# Antibody Fv design against the flagellar rod protein FlgB

A helical face that mixes greasy and charged side chains poses a chemical problem: a binder has to cover the nonpolar patches without stranding their polar neighbours away from water. Here that face belongs to FlgB, a flagellar basal body rod protein from a Planctomycetota bacterium. All structures and changes in binding below are computed, not measured.

Target sequence: MDVSGNNGRLLVNLMSAAARRAEVIANNIANQNTPGFKRSTVEFEDLLARELRSGASGRDLLALAPEEQIDLVSPSNGEGNNVHMELETNAMNQNRLMYETYSAILKTRMELIRASIEESR

Starting Fv: VH: QVHLVQSGAEVKKPGASVKVSCKASGYTFTNDAIHWVRQAPGQRLEWMGWIYPNYETPRYSQKFQDRVTITRDTSASTAYMELSSLRSEDTAVYYCALGRLSRLGGGLEIWGQGTMVTVSS VL: DIVMTQSPDSLAVSLGERATINCKSSQNLFHFLLGANVLAWYQQKPGQPPKLLFYWAARRASGVPDRFSGSGSGTDFTLTISSLQAEDVAVYYCHQGSSNSYTFGGGTKVEIK

Computed backbone of the complex, before any changes:
């Protein structure tokens, strides 16, 4: 069993990133009809995965922050707006699933830690 | 107690579609993923996909992604699996299954009784 | 997809003797955030749905007799029946539940010698 608190803190960072991503997606949706609006994204999980593959320390992983980026690649409509509602809705649903998964892992880890303490008594 | 009750056996011709239902009973419909797994006679178990009842976000195995559609009706506590463009090698028992920790790799605790689908000319 | 390879394909064991079933994954099944190996074992008897025996490699499911044990980590996993009983005649499957792709091993048929 990993007794380090780093995974618990990483999960909190992942949940925080997902919460921020939900806000960004909601803002994109709110601006689906705003002339000239460019959607934004929040990148975190891919950054974390790359650092894990490179062998980054737990401290380096905890220092990672989500990156909010303006999407200049997606096609725009005739008014310069690049929000696509079906894609934003899919992203929101995927993001909620990710958040729920991180939350479930954290709950499971806390239950395992509690059980370990009970055995030590 | 949780029970998964599946629709009855089906006989289909090649090229047709089949839709198998899986009703959860004996509990409030949960946030746990409903999985679909099939087994051809004498063959291994094959995972087909899953859906979270609360999010309508299905995931499919790469083998079936072009032919399978997994849906749900939350008010009826029922999940559905539809397989299109049937071939003789799709003759199998089709199971639905769930587990409290399945999103975390915790296995499938509860299985439906299975639905035999026979594809023949 | 993660390929799950079981060995042997079939196994004949005398009553009361040890049966050992191996499962190897093409990728490491250790889930970094969860801190567990996402590997499950199932027993299936003819005409029945599978029955969960173990999850996270070694955690026993409800109602599984003590003679069964699960072990292993990373890519190599083992299901052991310490003293085979007549009711243990079945096909045993390993199953990985990591990522978007869930796969079963090919199965190991356990018979009485």
């Amino acid at each position: 069993m990993d007794v380090s608190g780093n995974n618990g803190r990483l999960l909190v960072n992942l949940m925080s990133a997902a919460a921020r991503r939900a806000e960004v997606i909601a803002n994109n949706i709110a601006n689906q009809n705003t002339p000239g609006f460019k959607r934004s994204t929040v990148e975190f999980e891919d950054l974390l995965a790359r650092e894990l593959r490179s062998g980054a320390s737990g401290r380096d992983l905890l220092a990672l922050a989500p990156e909010e980026q303006i999407d200049l690649v997606s096609p725009s409509n005739g008014e310069g707006n690049n929000v696509h509602m079906e894609l934003e809705t899919n992203a929101m649903n995927q993001n909620r699933l990710m958040y729920e998964t991180y939350s479930a892992i954290l709950k499971t880890r806390m239950e395992l830690i509690r059980a370990s303490i009970e055995e030590s008594r | 107690q949780v029970h998964l009750v599946q629709s009855g056996a089906e006989v289909k011709k090649p090229g047709a579609s089949v839709k198998v239902s899986c009703k959860a009973s004996g509990y409030t419909f949960t946030n746990d993923a409903i999985h679909w797994v099939r087994q051809a006679p004498g063959q291994r178990l094959e995972w087909m996909g899953w859906i979270y009842p609360n999010y309508e976000t299905p995931r499919y195995s790469q083998k079936f992604q072009d032919r399978v559609t997994i849906t749900r009706d939350t008010s009826a506590s029922t999940a559905y699996m539809e397989l299109s463009s049937l071939r003789s090698e799709d003759t199998a028992v089709y199971y639905c299954a769930l587990g409290r920790l399945s999103r975390l790799g915790g296995g499938l605790e509860i299985w439906g009784q299975g639905t035999m689908v026979t594809v023949s000319s | 997809d993660i390929v799950m390879t079981q060995s042997p394909d079939s196994l004949a064991v005398s009553l009361g003797e040890r049966a050992t079933i191996n499962c190897k994954s093409s990728q490491n099944l250790f889930h970094f955030l969860l801190g567990a190996n996402v590997l499950a074992w199932y027993q299936q008897k003819p005409g029945q749905p599978p029955k969960l025996l173990f999850y996270w490699a070694a955690r026993r499911a409800s109602g599984v007799p003590d003679r069964f044990s699960g072990s292993g980590s990373g890519t190599d996993f083992t299901l052991t029946i310490s003293s085979l009983q007549a009711e243990d005649v079945a096909v045993y499957y390993c199953h990985q539940g990591s990522s978007n792709s869930y796969t079963f091993g090919g199965g190991t048929k356990v018979e009485i010698k």

HC and LC mark the binder's heavy and light chains, each numbered sequentially rather than by an antibody scheme.

In the starting model, HC Tyr52 rests on target Leu97, HC Tyr55 covers target Arg96 and hydrogen-bonds to target Glu100, and HC Leu104 meets target Ala104 and Ile105. LC Phe32, Leu33 and Leu34 span a patch that includes target Leu10, Leu11, Leu14 and Ile105, while LC Trp56 lies on target Thr108. Each trial is compared with the parent sequence, the best design up to that point.

## HC R103Y/L104Q and LC L33M

With these substitutions, predicted binding suffers badly. No reliable pose emerges, so the cause is uncertain. HC Gln104 brings an amide to a nonpolar contact, LC Met33 replaces a leucine lying against target Leu11, Leu14 and Ile105, and HC Tyr103 replaces an arginine that only grazes the target.

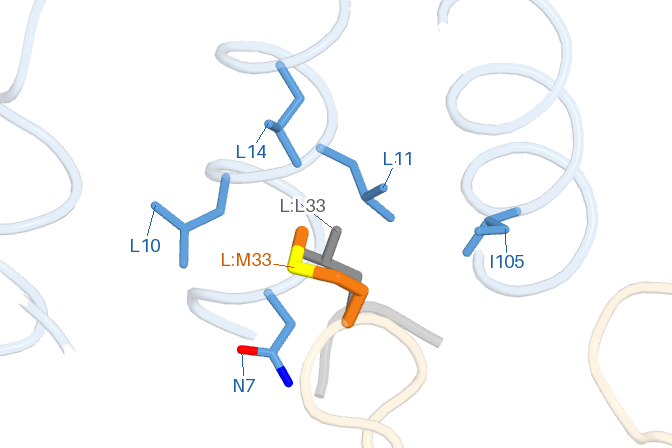
LC L33M, with the old side chain gray, the new one orange, and target Asn7, Leu10, Leu11, Leu14 and Ile105 blue. Here and below, any dashes link polar atoms that lie close in one sampled model; the text follows the consensus of the predictions, so the two can differ.

## HC R59Y and LC L34F/R59W

The modelled complex seems far more loosely bound, again without a dependable pose. Neither arginine has much contact to lose, whereas LC Leu34 sits on target Ile105. A rigid ring may fit poorly there, but this trial cannot separate the substitutions.

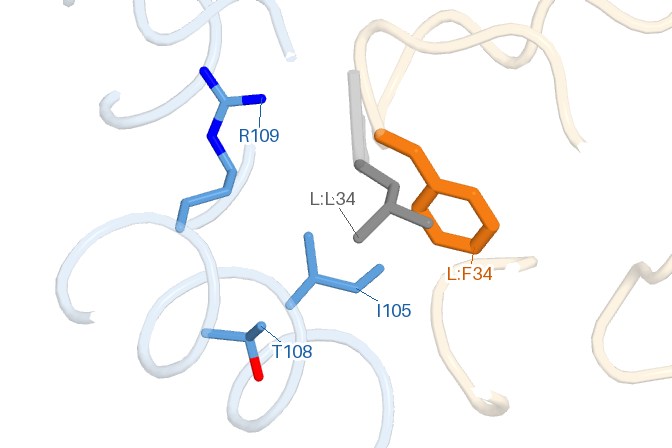
LC L34F beside target Ile105, Thr108 and Arg109.

## HC T57V/L104V/G105F

As a result of these substitutions, predicted affinity is gained. HC Thr57 only brushes target Asn93, but valine, with a methyl in place of the hydroxyl, settles against target Asn93, Gln94 and Leu97. HC Val104 keeps the leucine's contacts, and HC Phe105 finds no lasting partner.

HC Trp50 also reaches target Leu97 and HC Leu101 reaches target Ala104, although HC Tyr55 loses its hydrogen bond to target Glu100. Broader nonpolar coverage plausibly explains the gain, and all three substitutions enter the parent sequence.

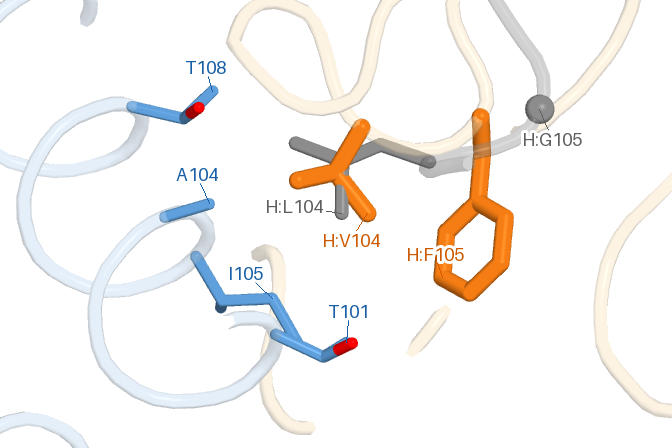
HC L104V/G105F near target Thr101, Ala104, Ile105 and Thr108.

## HC Y52N and LC F32D/L34N

For this variant, the predicted strength of binding shrinks sharply, and the pose is unresolved. Polar side chains replace the groups covering target Leu97 (HC Tyr52), Leu10 and Leu52 (LC Phe32), and Ile105 (LC Leu34). They probably shed water at a cost that these greasy partners cannot repay.

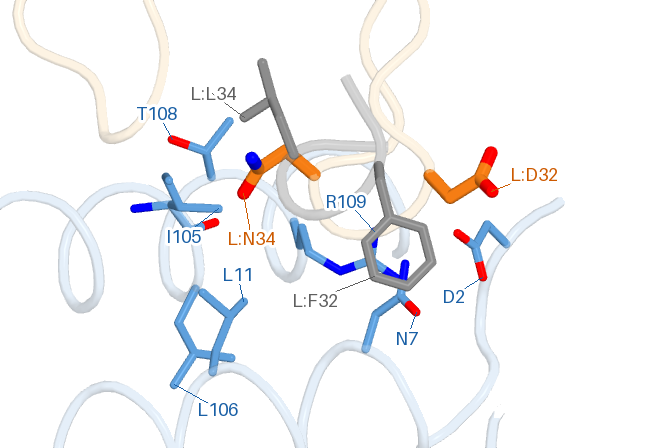
LC F32D/L34N laid onto the parent's pose, near target Asn7, Leu11, Ile105 and Thr108.

## HC N54D/Y55N and LC A36V

This variant's predicted binding greatly underperforms the parent sequence, with no trustworthy pose. HC Asn54 and LC Ala36 have little or no contact, so suspicion falls on losing the HC Tyr55 ring across target Arg96, Leu97 and Glu100.

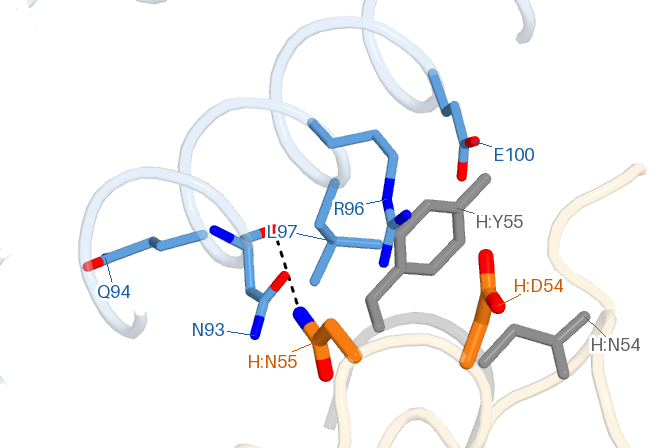
HC N54D/Y55N beside target Asn93, Arg96, Leu97 and Glu100.

## HC Y52D

In the HC Y52D variant, predicted recognition of the target is much poorer. Aspartate gives up the contact with target Leu97, and the pose shifts. HC Tyr55, Val57 and Leu101 each lose a contact, while LC Leu33 gains target Ile105. A short, charged side chain seems ill-suited to covering leucine, especially with target Glu100 nearby.

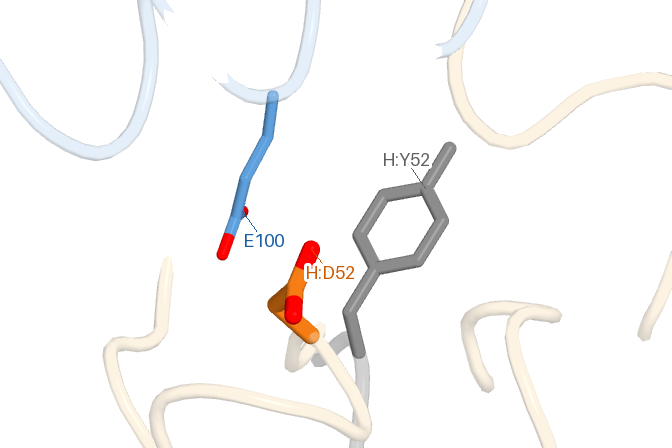
HC Y52D near target Glu100, with the old binder laid onto the new pose.

## HC N54Y and LC L34K/A36Y

Predicted binding suffers severely, and the model cannot place the binder with confidence. LC Lys34 puts a charge where leucine meets target Ile105 and Thr108, close to the like-charged target Arg109. The two added tyrosines could also crowd the interface.

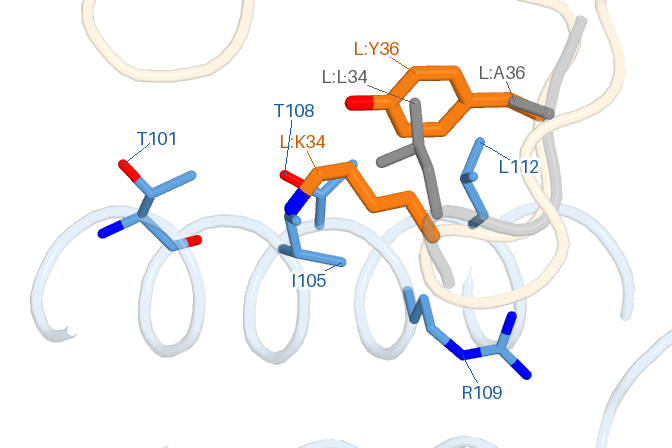
LC L34K/A36Y laid onto the parent's pose, near target Ile105, Thr108, Arg109 and Leu112.

## HC V104T

With HC V104T, the modelled complex seems more loosely bound. Threonine nearly matches valine in shape, yet it holds neither target Ala104 nor Ile105, and HC Val57 and Leu101 each lose a contact too. This points to the hydroxyl's polarity as the problem.

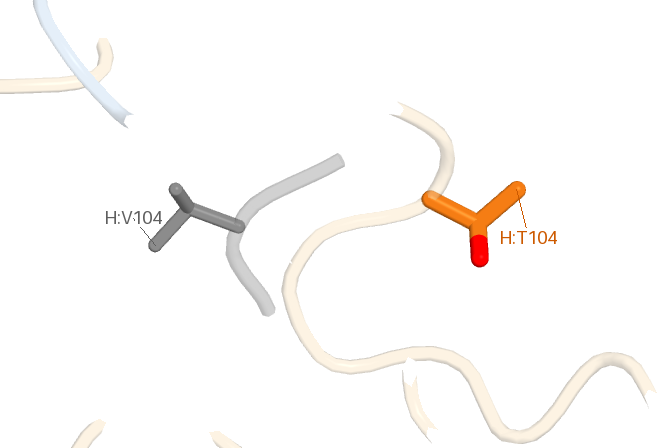
HC V104T, with the old binder laid onto the new pose and no target residue close enough to draw.

## HC Y55L/S102R/V104G

Predicted affinity is lost. HC Leu55 retains target Arg96 and Glu100 but not Leu97, and HC Gly104 has no side chain to offer. HC Arg102 reaches target Ala104 and Lys107, bringing like charges together. The pose shifts, and fresh contacts from HC Arg59 and Leu101 apparently fail to compensate.

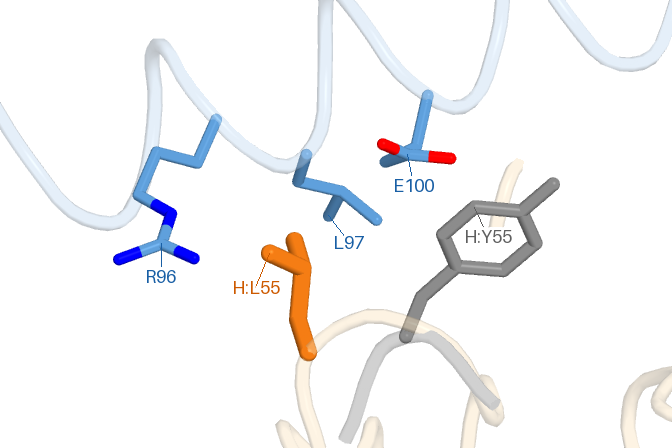
HC Y55L beside target Arg96, Leu97 and Glu100, with the old binder laid onto the new pose.

## HC Y52M and LC A36W/R59I

The predicted strength of binding shrinks greatly. HC Met52 still touches target Leu97, and LC Trp36 gains target Leu112. LC Ile59 loses the arginine's faint contact with that leucine, and HC Val57 leaves target Gln94. These modest changes do not account for so large a drop.

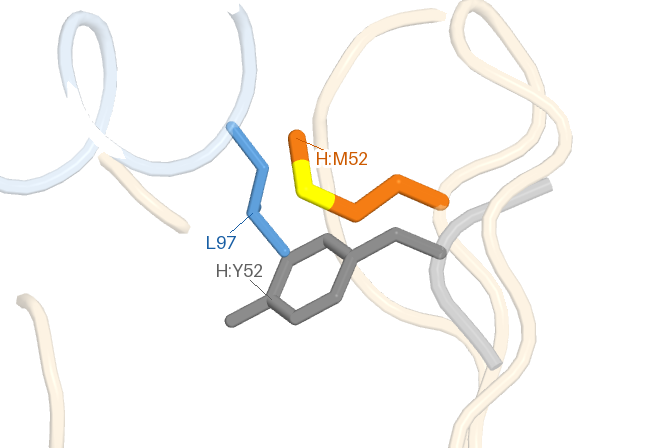
HC Y52M against target Leu97.

## HC E56N

The HC E56N variant's predicted binding outperforms the parent sequence. Glutamate only skims target Asn93 and asparagine makes no stable contact, so the contacts do not explain the gain. Removing a negative charge from the loop that faces target Glu100 may help. HC Asn56 is carried forward.

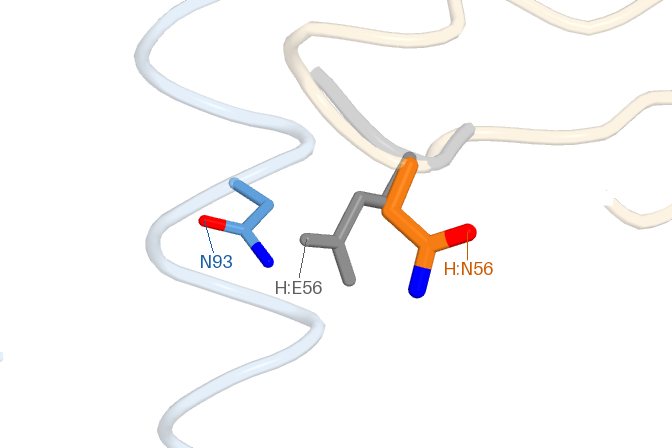
HC E56N near target Asn93.

## HC Y55T

In this variant, predicted recognition is far poorer. Threonine keeps target Arg96 but loses Leu97 and Glu100, and a new hydrogen bond from HC Asn54 to target Glu100 does not rescue it. The tyrosine's broad surface appears to matter more than that bond.

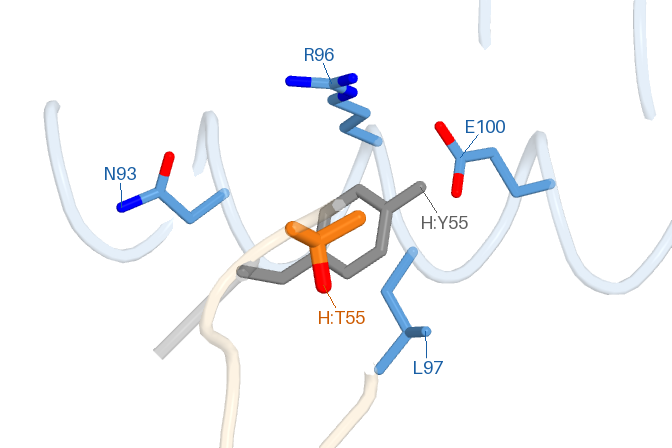
HC Y55T beside target Asn93, Arg96, Leu97 and Glu100.

## LC W56F

On the matter of LC W56F, predicted binding suffers. Phenylalanine still meets target Thr108 and Leu112, and HC Arg103 and LC Arg59 gain contacts. However, HC Val57 leaves target Asn93 and Gln94, and HC Leu101 leaves target Ala104. The larger indole may help seat the whole Fv.

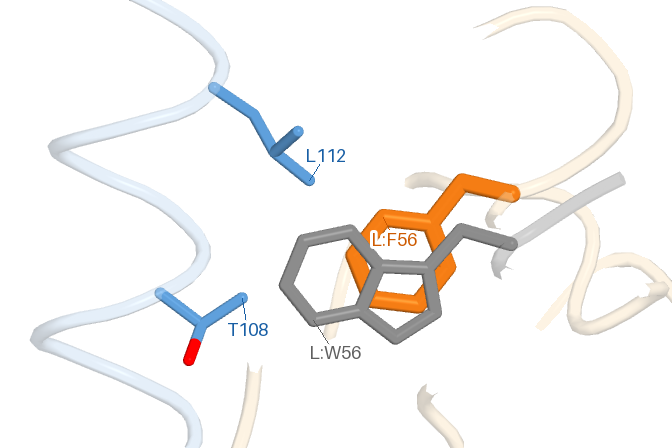
LC W56F against target Thr108 and Leu112.

## HC P58T/S102K and LC A36L

The modelled complex seems more tightly bound. LC Leu36 reaches target Leu112, which alanine does not, making a nonpolar pair. HC Thr58 stays off the target, and HC Lys102, like serine, only grazes target Thr108. The leucine is a plausible contributor, though it is not tested alone. All three join the parent sequence.

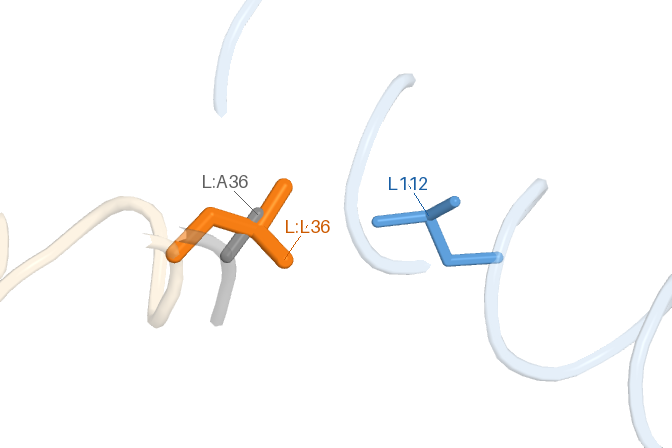
LC A36L against target Leu112.

## HC Y55N

As a result of HC Y55N, predicted affinity is lost. In the parent sequence, the HC Tyr55 backbone now hydrogen-bonds to target Asn93. Asparagine bonds to that target residue's backbone but abandons target Arg96, Leu97 and Glu100. Again, a polar contact seems a poor trade for the ring.

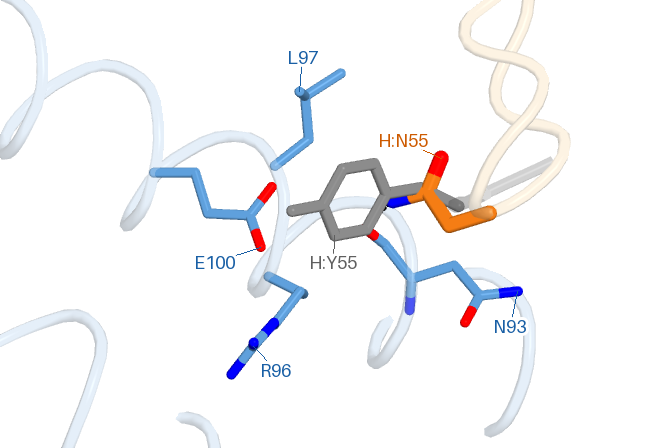
HC Y55N beside target Asn93, Arg96, Leu97 and Glu100.

## HC N31M/Y52L and LC R59G

For this variant, the predicted strength of binding shrinks steeply. HC Met31 gains target Glu100, and LC Gly59 drops a marginal contact. HC Leu52 keeps target Leu97, but HC Tyr55 and Val57 both lose it, and HC Leu101 leaves target Glu100. The ring at HC position 52 may support its neighbours, although the other substitutions could share the blame.

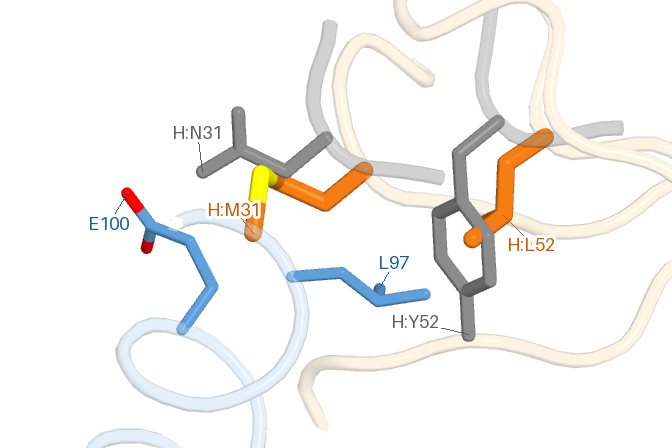
HC N31M/Y52L near target Leu97 and Glu100.

## HC Y52N

This variant's predicted binding underperforms the parent sequence. Asparagine still touches target Leu97, and HC Arg59 gains a hydrogen bond to target Gln94, but HC Leu101 loses target Glu100. A small amide probably covers leucine less well than an aromatic ring does.

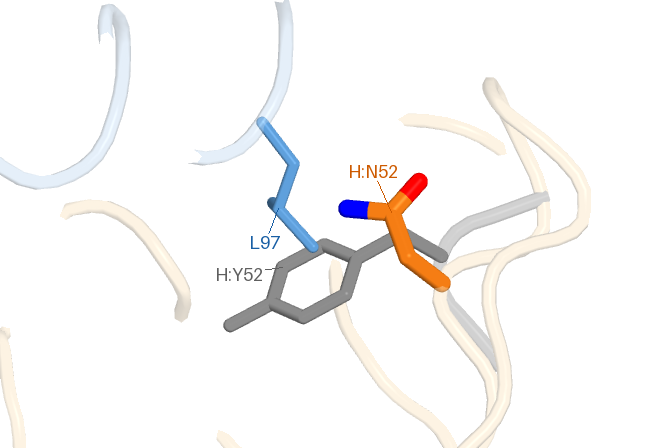
HC Y52N against target Leu97.

## The resulting design

The best design carries HC E56N/T57V/P58T/S102K/L104V/G105F and LC A36L. It is predicted to bind far better than the starting Fv, and its interface is modelled with confidence.

Final Fv: VH: QVHLVQSGAEVKKPGASVKVSCKASGYTFTNDAIHWVRQAPGQRLEWMGWIYPNYNVTRYSQKFQDRVTITRDTSASTAYMELSSLRSEDTAVYYCALGRLKRVFGGLEIWGQGTMVTVSS VL: DIVMTQSPDSLAVSLGERATINCKSSQNLFHFLLGLNVLAWYQQKPGQPPKLLFYWAARRASGVPDRFSGSGSGTDFTLTISSLQAEDVAVYYCHQGSSNSYTFGGGTKVEIK

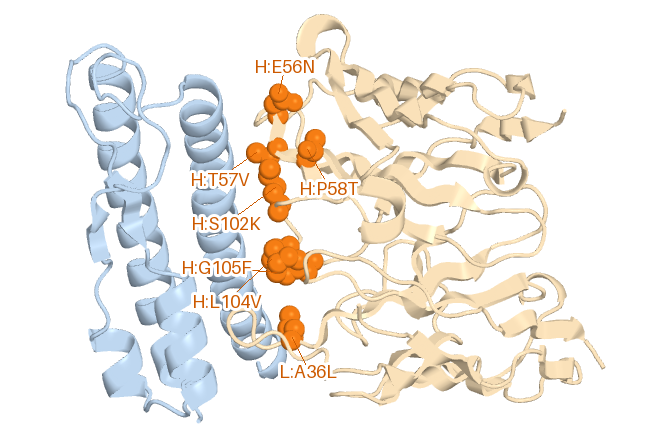
The final complex, with the target pale blue, the binder pale orange, and side chains that differ from the start as orange spheres.

## What FlgB wants from a binder

The predictions favor an aromatic and aliphatic cluster around target Leu97, formed by HC Trp50, Tyr52, Tyr55 and Val57. Every variant that replaces either tyrosine fares worse. Target Ala104 and Ile105 suit a nonpolar side chain such as valine at HC position 104, and target Thr108 suits tryptophan over phenylalanine at LC position 56.

LC Phe32, Leu33, Leu34 and Leu36 cover target Leu10, Leu11, Leu14, Leu52, Ile105 and Leu112, with backbone hydrogen bonds to target Asn7 and Arg109. Evidence for these positions comes only from combined substitutions, but it is consistent with keeping them nonpolar.

The models argue against putting polar or charged groups on these greasy patches, shrinking the aromatic anchors, or trading broad packing for an isolated hydrogen bond.